The target is a bacterial DUF4440 domain-containing protein.

Target sequence: MARASRSARSPRSSRTPMSLRSGPATSRRTGRSLSRARRTPLLFLLLAACAGGVPEDGDRAGVDPASEIDAMLDAHAAYWNAGDLDGFLDAFMDSTVLVGGVGVMRGVAAARARYLQGSWRGGAPASALRFEDVEVYPLGGRPALVLGRYILSDRETGATVGTGHFTVALARTEQGWRIFHDHTTASQ

Starting binder sequence: MKEYTEEQLKALLIIETIKQIEEQIHEDLYNNGNSVFSKEEIKEVLESLAEYKKAFEEKVKNQ

A model of the two together, with the target as the first chain:
């Protein structure tokens, strides 16, 4: 977890009035979002995977699954940023699997123990977390896969101190979307 | 290191994740344990995962 404490003394966007949208600085330009010229693969189209037994149960009026998932991820990051491990772990199903640099954790209890010894060792994570470049791939019915980037930044300066990609597999439950598989890799 | 594009790296990540999820589902079925999905759901879920895996594998190969 604290692996990268030294390596990234990134640019300091600290004082700048990025009041506009200081969103993840570059994600947009990384050539992906900008492309209305996206002649990119249509894999996403495959999604159209329409396959979807889509209509069967996701037909809630006015609420779009991708929007719900974005909100869930925002809350998940907010719990991390508040140092609220219980809230952070509430995003997971009890039987979740988490795969990351420290190996495989099965079940929320194992994950809790690991976070207490890692990111929460000092009582709360040292860095702030945000997500960007989130892509949602419906699996029909209740589940979806999500791919995105996480960005860890210094809480005082805002400088990026770590980043990587993650995927989470979610299923809709009576309580909202919950993670049943999380796979996270560091970019370095 | 191999010079994968960012799109290829993302595809490789999701392919590996799909394999992990397939293993998780199969383990749950065999142990009759904490299945996220009912037996009726599982076929559709595994078919969707396989379709995505193939599509991403092709993306890695063709890029």
């Amino acid at each position: 977890m604290a692996r990268a404490s030294r390596s990234a003394r990134s640019p300091r966007s600290s004082r700048t009035p990025m009041s506009l949208r200081s969103g993840p600085a570059t994600s947009r330009r990384t050539g992906r979002s900008l492309s209305r010229a996206r002649r990119t693969p249509l894999l996403f189209l495959l999604l159209a995977a329409c396959a979807g037994g889509v209509p069967e149960d996701g037909d809630r009026a006015g609420v779009d699954p991708a929007s719900e998932i974005d909100a869930m991820l925002d809350a998940h990051a907010a719990y991390w940023n508040a140092g609220d491990l219980d809230g952070f772990l509430d995003a997971f199903m009890d039987s979740t699997v988490l795969v990351g640099g420290v190996g495989v954790m099965r079940g929320v209890a194992a994950a809790r123990a690991r976070y207490l010894q890692g990111s929460w060792r000092g009582g709360a994570p040292a860095s702030a977390l945000r997500f960007e470049d989130v892509e949602v791939y419906p699996l029909g019915g209740r589940p979806a896969l999500v791919l995105g980037r996480y960005i860890l930044s210094d809480r005082e300066t805002g400088a990026t101190v770590g980043t990587g990609h993650f995927t989470v597999a979610l299923a809709r439950t009576e309580q909202g979307w919950r993670i049943f598989h999380d796979h996270t890799t560091a970019s370095q | 290191m191999k010079e994968y594009t960012e799109e290829q790296l993302k595809a490789l990540l999701i392919i590996e994740t799909i394999k992990q999820i397939e293993e998780q589902i199969h383990e749950d079925l065999y142990n009759n344990g904490n299945s996220v999905f009912s037996k009726e759901e599982i076929k559709e879920v595994l078919e969707s995962l396989a379709e995505y895996k193939k599509a991403f594998e092709e993306k890695v190969k063709n890029q």

All structures and binding outcomes here come from computation, and none has been measured.

According to the prediction, Gln63Tyr makes the binder no better or worse at holding the target. This is the binder's last residue, and neither glutamine nor tyrosine finds a lasting contact there. An aromatic ring presumably has little to offer without a surface to rest on. The starting design remains the parent sequence, the one that receives the next mutation.

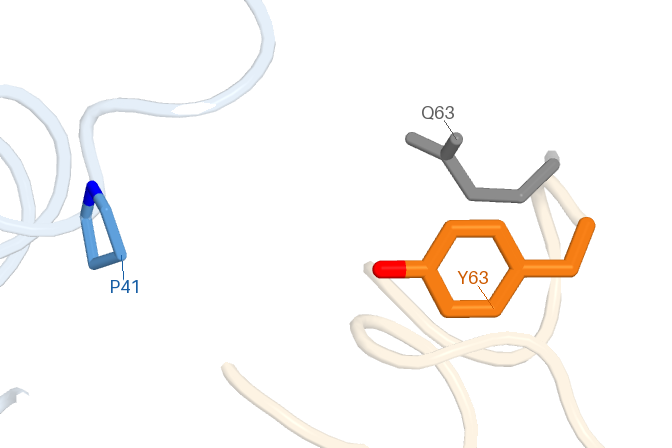
Gln63Tyr with target Pro41, showing the old side chain in gray, the new one in orange and the target's residues in blue. Here and below, any dashes link polar atoms that lie close in one sampled model; a bond that most other predictions lack is treated as absent in the text.

Once Lys10Trp is introduced, the modelled binder becomes neither tighter nor weaker. Lys10, in the binder's first helix, forms a salt bridge with target Glu135 and lies against Leu147 and His165. Tryptophan gives up the charge pair and rests on Gly148 and His165. Elsewhere, binder Glu44 and Val45 settle against the target while Ile14 and Glu16 lose contact, so gains and losses may cancel. The mutation is not kept.

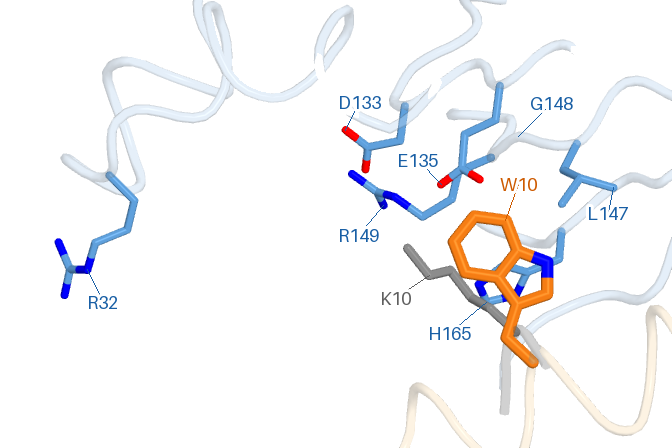
Lys10Trp among target residues including Glu135, Leu147, Gly148 and His165.

When Leu13Asp + Gln24Leu is introduced into the parent sequence, predicted binding is greatly weakened. Both positions are in the first helix. Leu13 covers target His165, Phe166, Thr167 and His183, whereas aspartate only hydrogen bonds to His165. Leucine at 24 keeps the contact with target Val97 and touches His181, but cannot make glutamine's hydrogen bond to the Phe180 backbone. The binder also shifts and loses its Lys10 salt bridge. A charge on a packing surface and a missing hydrogen bond could each be costly, and both mutations are dropped.

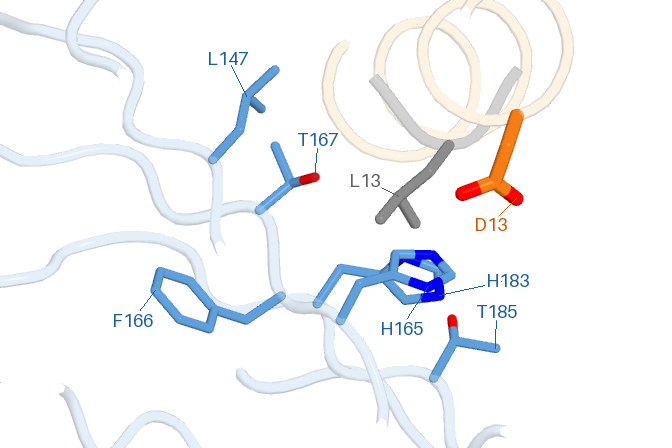
Leu13Asp with target residues including His165, Phe166, Thr167 and His183.

For this binder, Phe37Tyr + Gln63Leu is predicted to hinder binding severely. Phe37 sits in the loop between the binder's helices and rests on target Pro143 and Phe180. The variant has no reliable bound structure, so its contacts cannot be read. Since position 63 tolerated tyrosine, I suspect the hydroxyl added at 37, which may be hard to accommodate on that nonpolar patch. The pair cannot prove this, and the parent sequence stays.

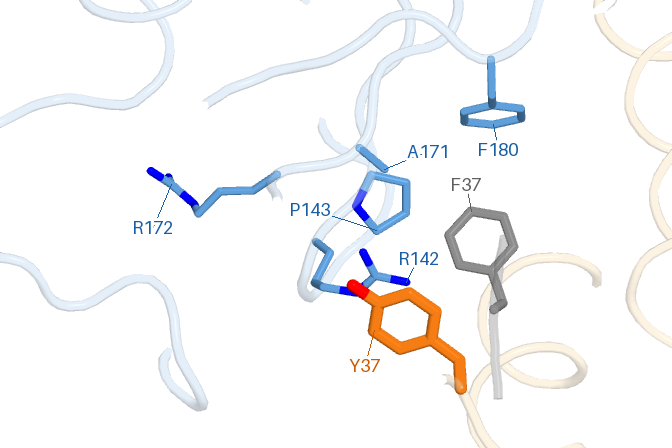
Phe37Tyr, laid onto the earlier design's pose, near target Arg142, Pro143, Ala171 and Phe180.

Leu13Ile + Gln20Ala yields a binder that is expected to grip the target about as firmly as the parent sequence. Ile13 retains only His165 from leucine's patch on the target. Gln20, further along the first helix, lies against target Val99, His181 and His183 and hydrogen bonds to His181, while alanine just grazes Val99 and His181. The binder shifts and its Glu44 reaches target Gly140, but the contacts do not really explain why these losses cost so little. Neither mutation is retained.

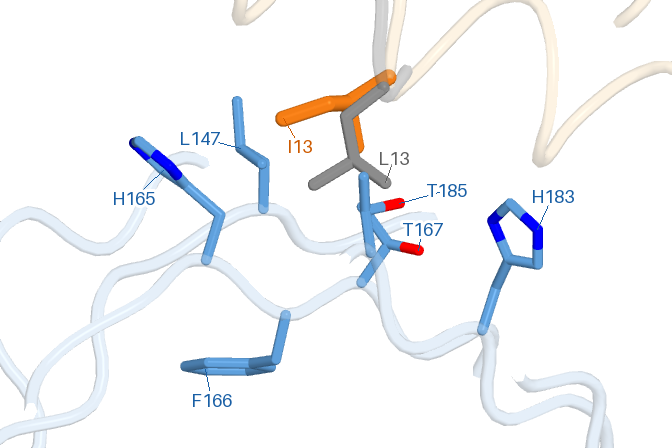
Leu13Ile beside target residues including His165, Thr167, His183 and Thr185.

The prediction has Leu9Ile + Val45Ile making the binder better at holding the target. Position 9, in the first helix, goes from no stable contact to a light touch on target His165. In the second helix, Val45 only brushes target Pro143, but isoleucine, one carbon larger, fits against both Leu139 and Pro143. Better filling of that hydrophobic spot is the plausible source of the gain, though the mutations are not tested separately. The gain comes despite lost hydrogen bonds from binder Thr17 and Ser48, and this design becomes the parent sequence.

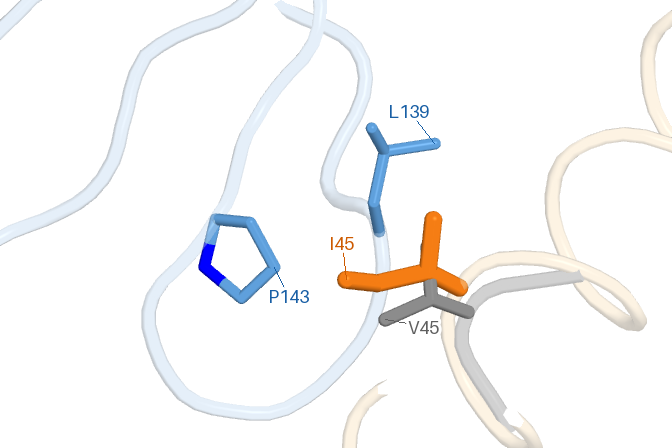
Val45Ile with target Leu139 and Pro143, the old binder laid onto the new pose.

With Ile9Thr + Tyr52Phe in place, the binder is predicted to become much weaker. Threonine loses the slight contact with target His165, and it is also less favorable in a helix. Tyr52, in the second helix, lies on target Tyr137, Pro138 and Leu139 and hydrogen bonds to the Pro138 backbone. Phenylalanine keeps Tyr137 and Leu139 and adds Leu145, but lets go of Pro138. Binder Glu6 and Val36 lose hydrogen bonds too. The damage cannot be assigned to either mutation, and both are discarded.

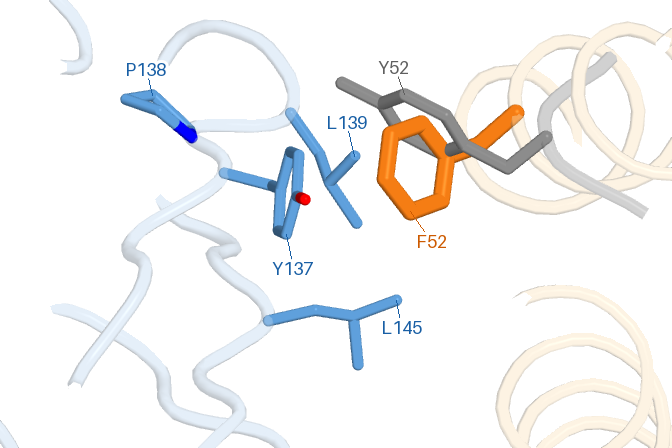
Tyr52Phe against target Tyr137, Pro138, Leu139 and Leu145.

Putting Gln24Asp into the parent sequence weakens computed binding. Here the binder's glutamine rests on target Val97 and hydrogen bonds to both His181 and the Phe180 backbone. The shorter aspartate abandons these for a salt bridge with target Arg106, while binder Glu27 loses its own bridge to that arginine. In effect, the charge pair changes hands and glutamine's contacts go unreplaced, which probably explains the loss. Gln24 stays.

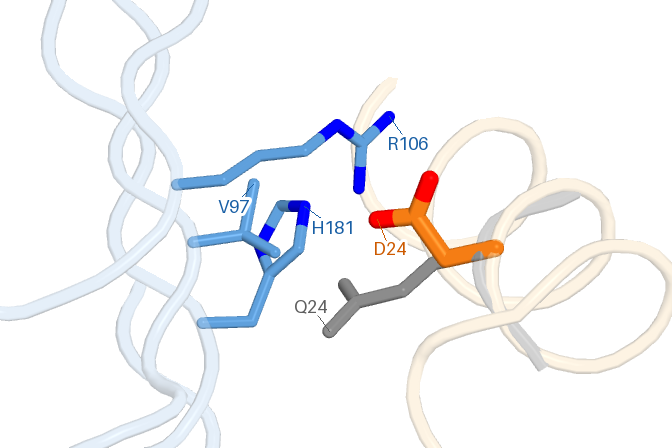
Gln24Asp with target Val97, Arg106 and His181, the old binder laid onto the new pose.

Glu16Lys comes out as binding-neutral in the model. Both side chains lean from the first helix onto target His183, and the rest of the interface is unchanged. Since reversing the charge makes little difference, the contact probably relies on the carbon stretch that the two residues share. The parent sequence keeps glutamate.

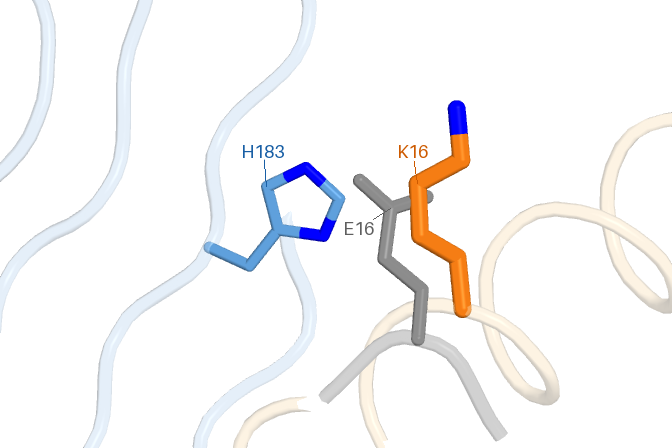
Glu16Lys next to target His183.

Thr17Gly gives a binder predicted to grip the target less firmly than the parent sequence. Threonine, in the middle of the first helix, fits against target Thr167 and His183 and hydrogen bonds to the histidine. Glycine hardly reaches either, and the nearby binder residues Ile14 and Gln20 lose their contacts with target Tyr137 and Val99. Removing the side chain likely leaves a gap, and glycine may also loosen the helix. The mutation is rejected.

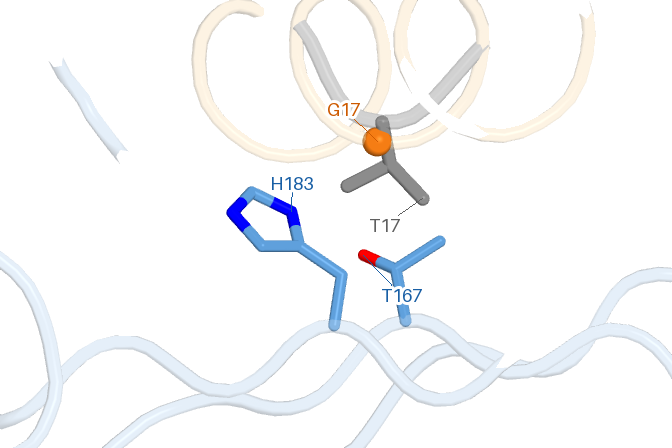
Thr17Gly with target Thr167 and His183, the old binder laid onto the new pose.

According to the prediction, Phe37Leu + Ile45Val makes the binder far worse at holding the target. In the parent sequence, the Phe37 ring nestles among target Arg142, Pro143, Ala171 and Phe180. Leucine loses Ala171 and only skims the others. Valine at 45 still touches target Leu139 and Pro143, so the contacts point toward the missing ring, although undoing the earlier Val45Ile may contribute. Neither mutation goes forward.

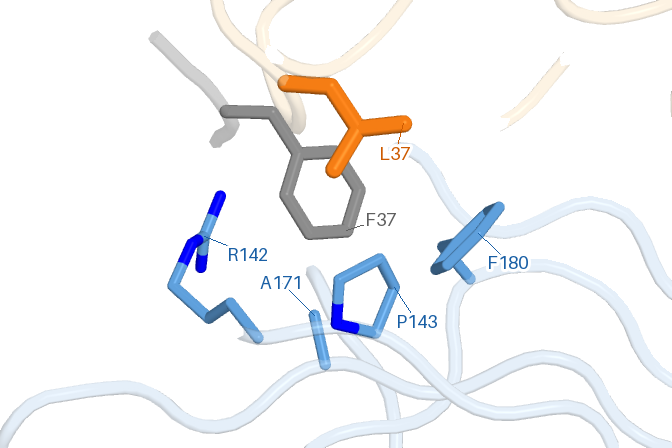
Phe37Leu among target Arg142, Pro143, Ala171 and Phe180.

Once Leu13Ile + Lys19Glu is introduced, the binder is expected to be neither tighter nor weaker. Isoleucine touches target His165 and Thr185, just as leucine does in this parent sequence, and position 19 has no lasting contact with either charge. The binder moves, and its Thr17 regains a hydrogen bond to target Thr167, without a clear benefit. Position 13 seems to accept either hydrophobic isomer. The parent sequence is unchanged.

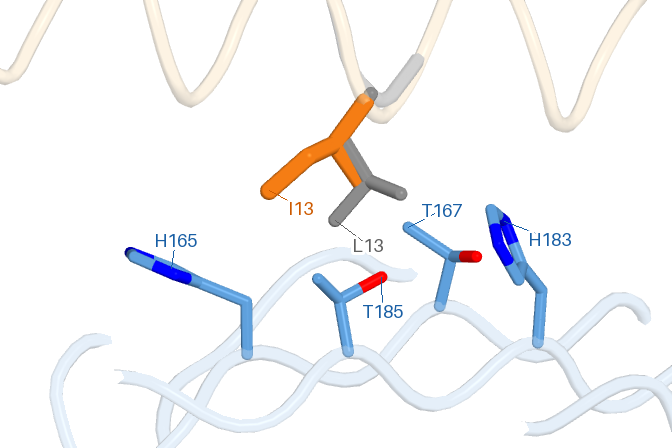
Leu13Ile with target His165, Thr167, His183 and Thr185, the old binder laid onto the new pose.

When Ile21Val is introduced, modelled binding is left essentially unchanged. Isoleucine reaches from the first helix to target Ala169 and His181, while valine sits against Phe180 and His181. The smaller residue is still nonpolar and still finds a surface to cover, which may be all this site requires. Isoleucine is retained.

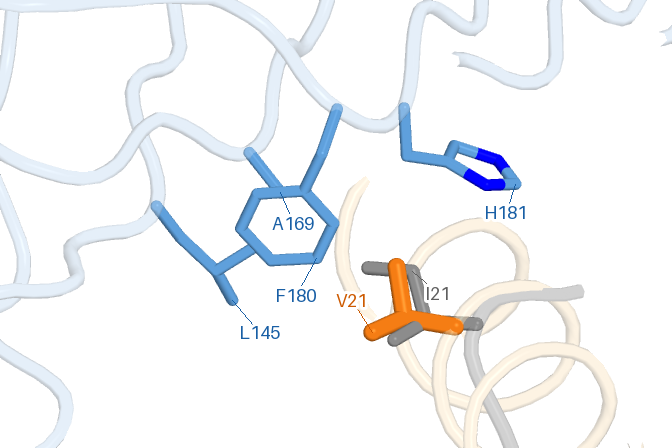
Ile21Val among target Leu145, Ala169, Phe180 and His181.

For this binder, Lys10Glu is predicted to be binding-neutral. The salt bridge to target Glu135 and the contact with Leu147 disappear, and glutamate leans on His165 instead. Together with the tryptophan result, this suggests that the bridge adds little overall, as is common for charge pairs that compete with water. Lys10 remains in the parent sequence.

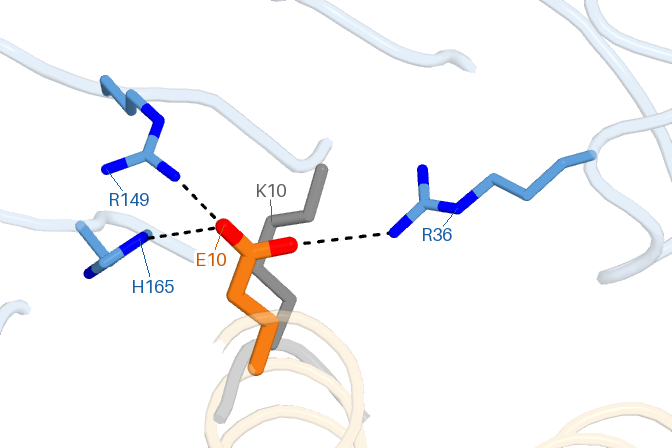
Lys10Glu with target Arg36, Arg149 and His165, the old binder laid onto the new pose.

Gln20Lys yields a binder whose computed grip is about as firm as that of the parent sequence. Lysine makes only glancing contact with target His181, giving up glutamine's hydrogen bond there and its packing against Val99 and His183. As with the earlier alanine design, Gln20 appears more replaceable than its contacts would suggest. Lysine offers no advantage and is not kept.

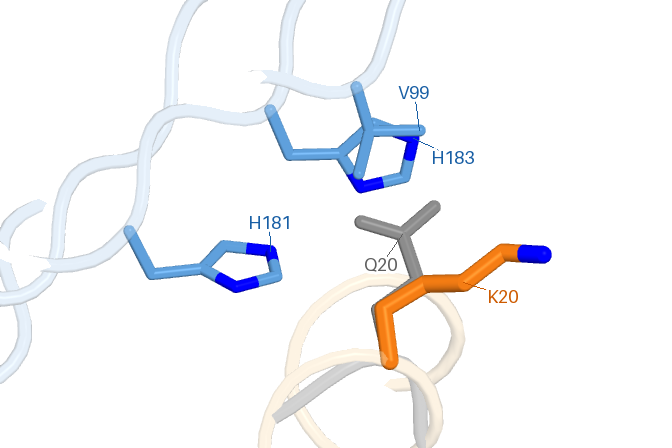
Gln20Lys with target Val99, His181 and His183, the old binder laid onto the new pose.

By the prediction, Ile21Lys makes the binder much worse at holding the target. Isoleucine's fit against target Ala169 and His181 gives way to a complex that cannot be modelled with confidence. Given that valine is tolerated, the likely problem is forcing a long, charged side chain into a sheltered, largely nonpolar site. Ile21 stays.

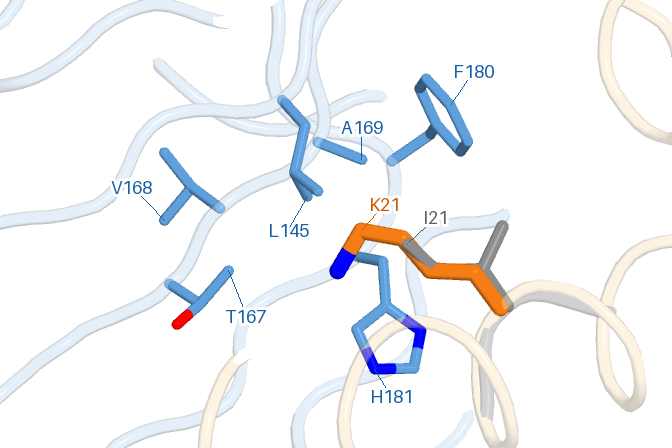
Ile21Lys, laid onto the earlier design's pose, near target residues including Leu145, Ala169, Phe180 and His181.

After Tyr52Leu, the binder is predicted to be neither tighter nor weaker. Leucine keeps only the contact with target Tyr137, losing Leu139 and Pro138 along with the backbone hydrogen bond. New contacts from binder Leu13 and Thr17 to target Thr167 may compensate. A missing tyrosine hydroxyl is therefore unlikely to explain the large drop with Ile9Thr + Tyr52Phe, where threonine or the fit of the phenyl ring could be responsible. The parent sequence keeps Tyr52.

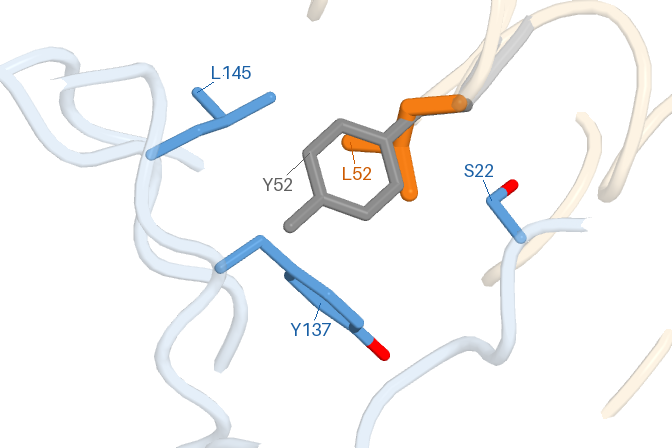
Tyr52Leu with target Ser22, Tyr137 and Leu145, the old binder laid onto the new pose.

When Ile14Leu is introduced into the parent sequence, predicted binding improves. Isoleucine, in the first helix, touches target Tyr137 and Leu147, and leucine keeps both while also reaching Leu145. Branching further from the backbone seems to suit this hydrophobic patch, and leucine is also the better helix former. Binder Thr17 loses its packing on target His183 and gains a hydrogen bond to Thr167, but that bond also appears in neutral and weaker designs, so it is a less convincing explanation. The mutation is kept.

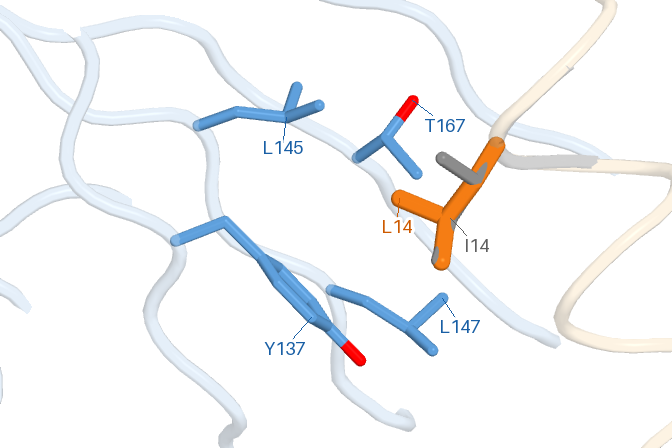
Ile14Leu among target Tyr137, Leu145, Leu147 and Thr167.

The best design overall carries Leu9Ile + Ile14Leu + Val45Ile, has a confidently modelled interface and is predicted to bind better than the starting design.

Final binder sequence: MKEYTEEQIKALLLIETIKQIEEQIHEDLYNNGNSVFSKEEIKEILESLAEYKKAFEEKVKNQ

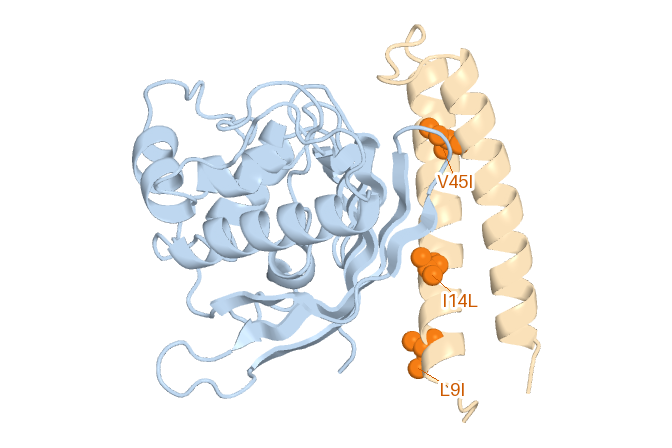
The whole final complex, with the target in pale blue, the binder in pale orange and the side chains changed by Leu9Ile + Ile14Leu + Val45Ile as orange spheres.

For this target, the predictions favor well-fitted nonpolar side chains along its strands and the adjoining loop. That means leucine at binder position 14 against target Tyr137, Leu145 and Leu147, and isoleucine or valine at 21 near His181. On evidence from paired mutations, they also favor leucine or isoleucine at 13, phenylalanine at 37 against Pro143 and Phe180, and isoleucine at 45, introduced alongside Ile9. The polar residues worth preserving are binder Thr17, facing target Thr167 and His183, and Gln24, which bonds to His181 and the Phe180 backbone.

Binder positions 10, 16, 19, 20 and 63 look permissive, and 52 accepts leucine as well as tyrosine. The predictions argue against lysine at 21, glycine at 17 and aspartate at 24. The combinations that put aspartate at 13 with leucine at 24, replace Phe37, or pair Thr9 with Phe52 are also best avoided. Overall, small adjustments to hydrophobic shape do more for predicted binding here than any of the charge changes tried.